Fitting a nanobody to a mixed helix and loop site on uracil-DNA glycosylase

This site posed a problem of mixed chemistry: aromatic and aliphatic side chains that favor burial lay among polar groups that need hydrogen-bond partners once water is displaced. The target was a Bacteroidota uracil-DNA glycosylase, possibly just one domain of it, and the binder was a nanobody. All structures and binding outcomes here came from a prediction model, and none was measured experimentally.

Target sequence: METQSSCPKLEKCPIYLKNVFFNPNAGETYRKVYCTAGKEKYTSCKRYLVSEKVGKPVPESIMPNCSLTVDEIIAKYNL

Starting nanobody: QVQLQESGGGLVQPGGSLRLSCAASGRTFDTLLDSWFRQAPGKEREFVAVALHHSPDTFYADSVQGRFTVSRDDAKNTVYLQMNSLKPEDTAVYYCAIEVLGPYGGLYEYWGQGTQVTVSA

Numbering runs sequentially along each chain, without an antibody scheme. Each mutant was compared with the parent, meaning the best design up to that point.

1. P103Y, in CDR3, was predicted to strengthen binding and became the parent. Pro103 had made no lasting contact, whereas Tyr103 hydrogen-bonded through its backbone to the target's Lys76. In CDR1, Phe29 gained packing against target Leu68 and Lys76, and Asp30 bonded to the target's Ser67 backbone. Removing proline's constraint may have let the loops settle differently.

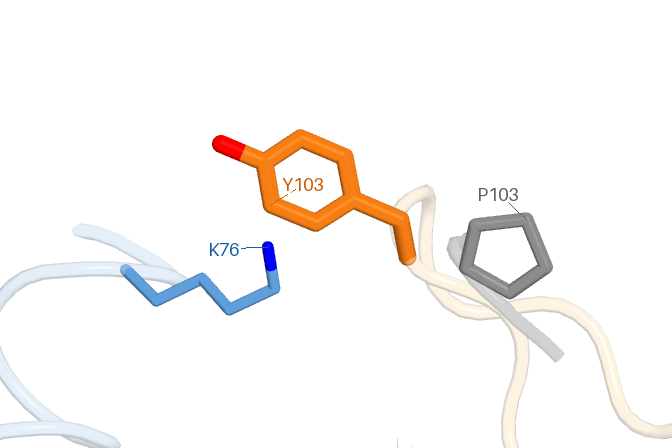
P103Y beside Lys76, with the old side chain gray, the new one orange and target residues blue. Throughout, dashed lines are the polar contacts of just the one model drawn; only those that persist from model to model count as bonds in the text.

2. L101Q, also in CDR3, left predicted binding about level, so the parent stayed. Leu101 had packed against target Ser61, and the glutamine hydrogen-bonded to that residue's backbone instead. The binder's Gly105 lost its own bond to Ser61 and Phe29 lost its packing, which may have offset the gain.

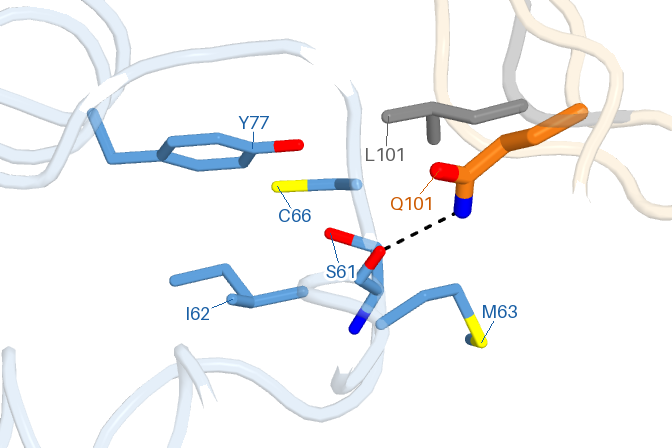
L101Q with target Ser61, Ile62 and Met63.

3. F29L made the mutant less likely to bind, by the model, and was dropped. The CDR1 phenylalanine had reached target Leu68 and Lys76, but the smaller leucine held neither. Neighboring Asp30 also lost its hold on target Ser67, perhaps the more important loss.

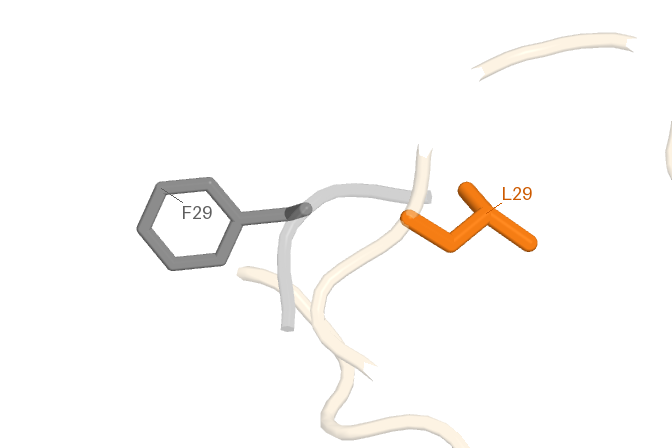
F29L, with the old binder overlaid on the new pose and no target residue near enough to draw.

4. Y104R made little difference to the modelled interface and was not kept. Neither side chain at this CDR3 position touched the target consistently, so the added charge had no evident partner.

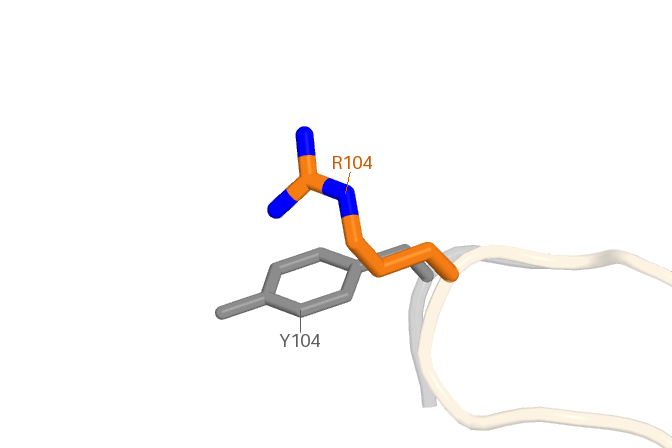
Y104R, with no target residue close enough to show.

5. With E99D, Y104R and E109L together in CDR3, the modelled interface improved, giving a new parent. Glu99 had packed on target Phe21, while the shorter Asp99 packed against and hydrogen-bonded to Asn23. Leu109 gave up glutamate's bond to the Asn23 backbone and lay against target Phe22 and Asn23, a plausible fit for a nonpolar side chain. Arg104 again made no stable contact, pointing toward the other two edits, though neither was tested alone.

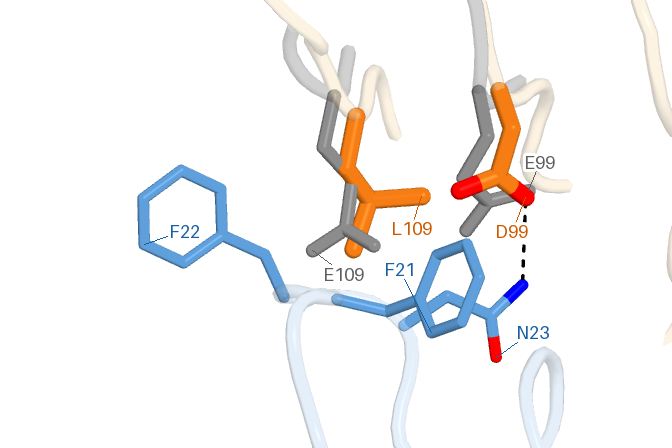
E99D and E109L with target Phe21, Phe22 and Asn23.

6. G105H left the design about as likely to bind, by the model, and the parent was retained. The CDR3 glycine's backbone bond to target Ser61 disappeared and histidine supplied no replacement, suggesting that this bond was dispensable.

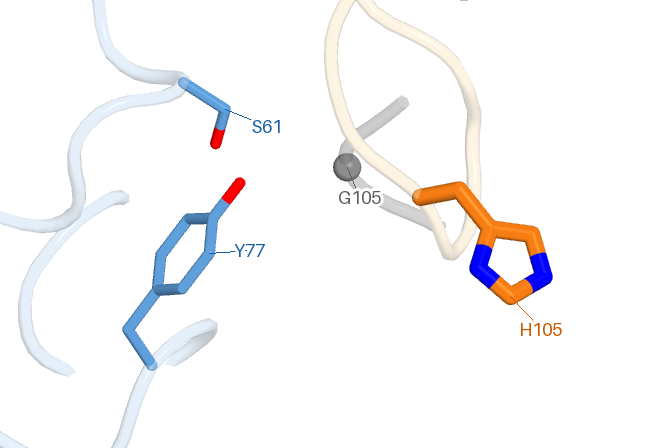
G105H near target Ser61 and Tyr77.

7. L101Q, tried on the newer parent, was predicted to strengthen binding and was carried forward. Glutamine again replaced packing on target Ser61 with a hydrogen bond to its backbone. This time the binder's His54, Tyr103 and Leu107 gained packing on target Asn65, Lys76 and Val20, respectively. The value of the amide seemed to depend on the surrounding loop.

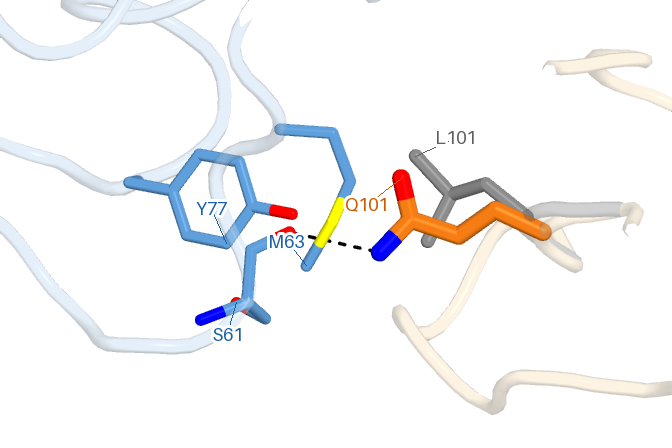
L101Q with target Ser61, Met63 and Tyr77.

8. The combination of L32F in CDR1 with V50H and H53K in CDR2 was predicted to weaken binding and was discarded. Phe32 kept leucine's contacts with target Met63 and Asn65, and Lys53 kept the backbone bond to Asn65. His50 extended valine's packing on target Thr29 to Asn25 and Ala26, and hydrogen-bonded to Thr29. However, the binder's Asp30 came away from target Ser67. Added bulk may have shifted CDR1, but no single edit could be blamed.

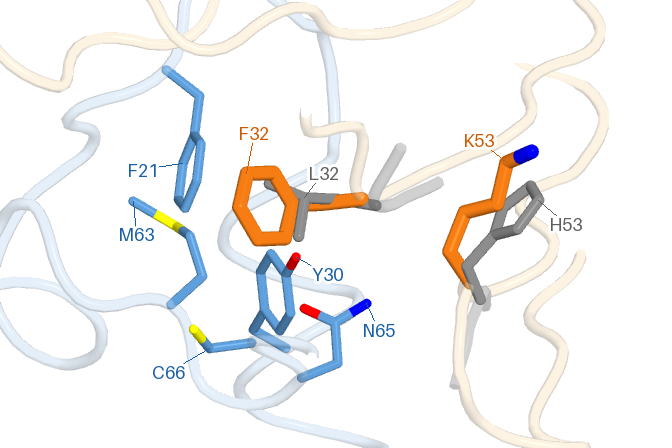
L32F and H53K with target Tyr30, Met63 and Asn65.

9. With L32I, the modelled interface deteriorated, and leucine stayed. Isoleucine preserved the packing on target Met63 and the backbone bond to Asn65, but no longer packed against Asn65. The binder's Asp30, His54 and Tyr103 lost packing too. Branching closer to the backbone probably suited this spot poorly.

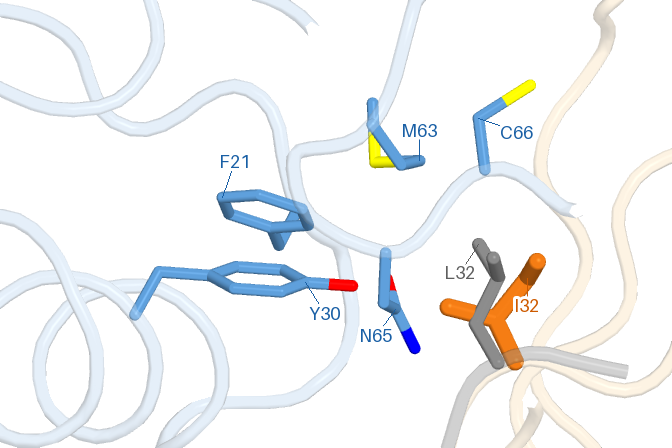
L32I with target Tyr30, Met63 and Asn65.

10. D57Q, in CDR2, had no clear effect on predicted binding and was not adopted. The neutral amide still packed on target Val33 but lost aspartate's salt bridge to Lys41. That ion pair apparently contributed little, as is common where water competes for the charges.

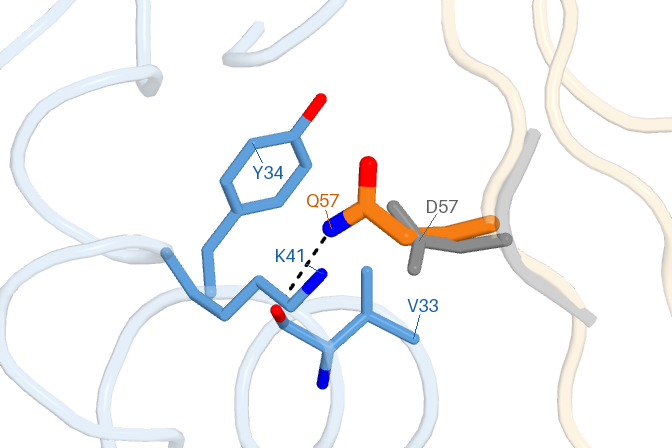
D57Q with target Val33, Tyr34 and Lys41.

11. G105H, repeated on the current parent, was less likely to bind, by the model, and was set aside. Glycine had only grazed target Ser61, while histidine packed on Phe22. Meanwhile the binder's Asp30, Leu52 and His54 lost packing on target Ser67, Tyr34 and Asn65. With Gln101 present, the loop seemed less tolerant of a side chain here.

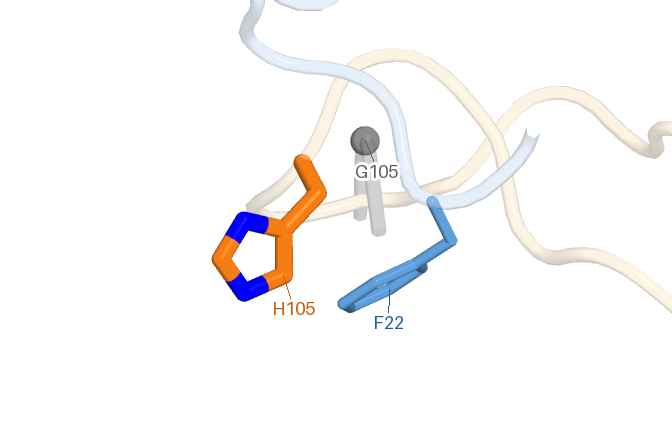
G105H and target Phe22, with the old binder overlaid on the new pose.

12. Q101G was predicted to weaken binding sharply, so Gln101 remained. Removing the side chain erased the bond to the target's Ser61 backbone. The binder's Asp30 also left target Ser67, and framework Phe37 left Pro24. Glycine probably both removed an anchor and loosened CDR3.

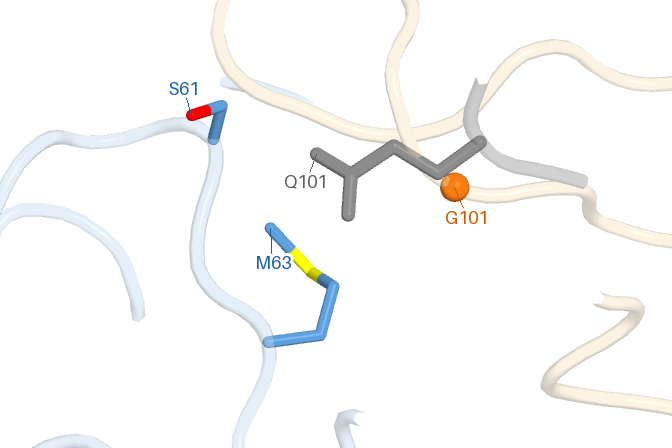
Q101G with target Ser61 and Met63.

13. After Y103R the modelled interface was essentially as good as before, and the parent stood. Arginine lost tyrosine's packing on target Lys76 but kept the backbone bond to it. This suggested that the main chain mattered more than the ring.

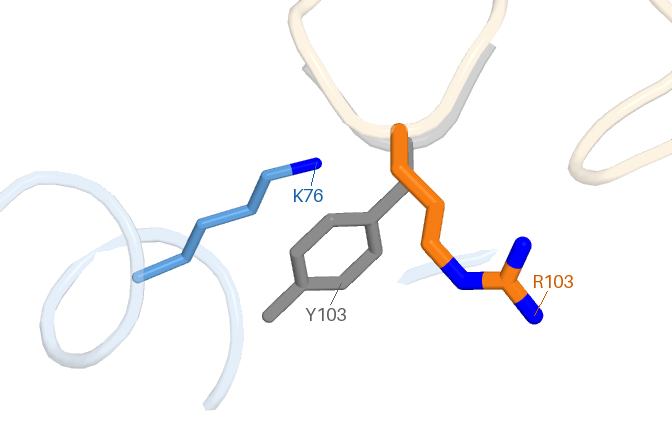
Y103R beside target Lys76.

14. D30L, L32G and D99I together left the mutant far less likely to bind, by the model, and were rejected. Leu30 had a backbone bond to target Ser67 and packed on Leu68, but lacked aspartate's side-chain hydrogen bonding. Gly32 kept its backbone bond to target Asn65 while losing the packing on Met63 and Asn65. Ile99 held target Phe21 but lost Asn23. New contacts from the binder's Thr31 to Met63 and Asn65 evidently did not compensate, and the cost could not be divided among the edits.

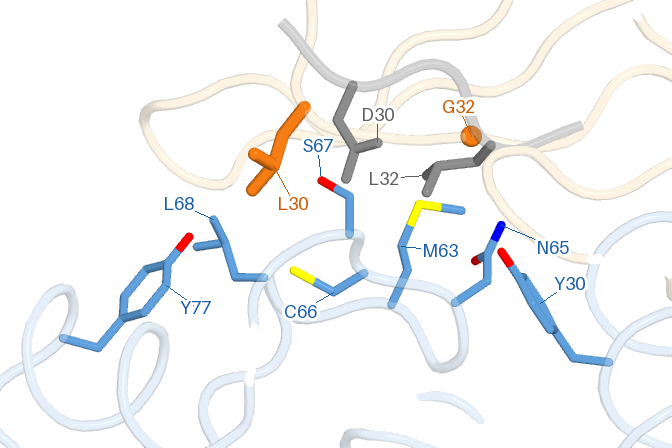
D30L and L32G with target Met63, Asn65, Ser67 and Leu68.

15. Under L33F, L52F and L107P, spanning all three CDRs, the modelled interface deteriorated greatly, and none was kept. Phe33 matched leucine's packing on target Ala26 and Tyr30. Phe52 added target Thr29 and Tyr30 to Val33 and Tyr34, while Pro107 kept Phe21 and Met63 but lost Val20. The binder's Phe59 slipped off target Glu28 and Thr29. Crowding at the helix or a proline-distorted CDR3 could each have been responsible.

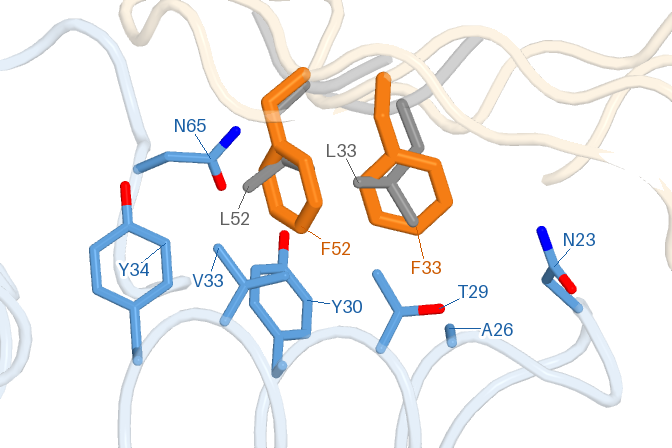
L33F and L52F with target Ala26, Thr29, Tyr30, Val33 and Tyr34.

16. G105L was predicted to weaken binding, and glycine was retained. Like glycine, leucine only brushed target Ser61, while the binder's Asp30 and His54 lost contacts with target Ser67 and Asn65. As with histidine on this parent, the cost appeared indirect, perhaps arising from loop shape.

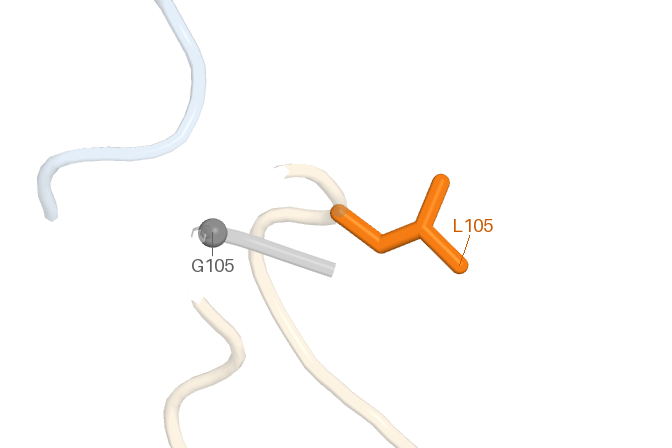
G105L, with the old binder overlaid on the new pose and no target residue within drawing range.

17. V50H, H54Y and Q101Y gave a mutant much less likely to bind, by the model, and it was abandoned. His50 again added a hydrogen bond to target Thr29 and packing on Asn25. Tyr101 bonded to the target's Ser61 and Met63 backbones and packed on Met63. But Tyr54 touched only target Ser67, where histidine had also covered Asn65 and Cys66, and the binder's Asp30 lost contacts with Ser67. The larger side chains may have disturbed the fit along this loop, though their effects were not separated.

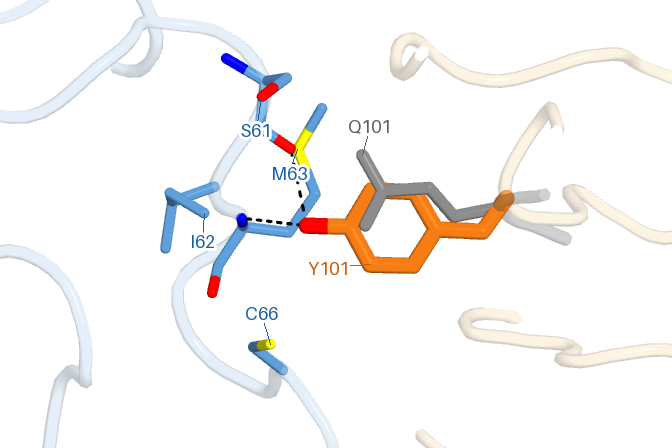
Q101Y with target Ser61, Ile62, Met63 and Cys66.

The best design overall was mutant 7, carrying E99D, L101Q, P103Y, Y104R and E109L, all in CDR3. Its interface was modelled with confidence, and it was predicted to be far more likely to bind than the starting nanobody.

Final sequence: QVQLQESGGGLVQPGGSLRLSCAASGRTFDTLLDSWFRQAPGKEREFVAVALHHSPDTFYADSVQGRFTVSRDDAKNTVYLQMNSLKPEDTAVYYCAIDVQGYRGGLYLYWGQGTQVTVSA

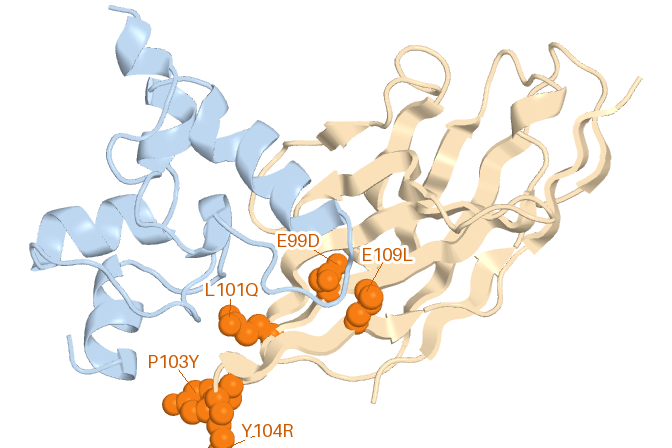
The final complex, with the target pale blue, the binder pale orange and the changed side chains as orange spheres.

Overall, the predictions favored close contact with the target's loop from Ser61 to Ser67. On the binder, that meant an amide at 101 for the Ser61 backbone, leucine at 32 against Met63 and Asn65, His54 alongside, and Asp30 hydrogen-bonding to Ser67. Asp30 lost contacts in most of the poorer mutants. The target's stretch from Val20 to Asn25 was served by the binder's short acidic Asp99 and nonpolar Leu107, Leu109, Phe37 and Phe47, while the adjoining helix took Leu33, Val50, Leu52 and Phe59.

Binder positions 57 and 104 tolerated the substitutions tried, and 103 accepted tyrosine or arginine. The predictions argued against leucine at 29, isoleucine at 32, glycine at 101, and bulk at 105 once Gln101 was in place. They also disfavored enlarging several interface residues at once, since new local contacts repeatedly came with losses elsewhere.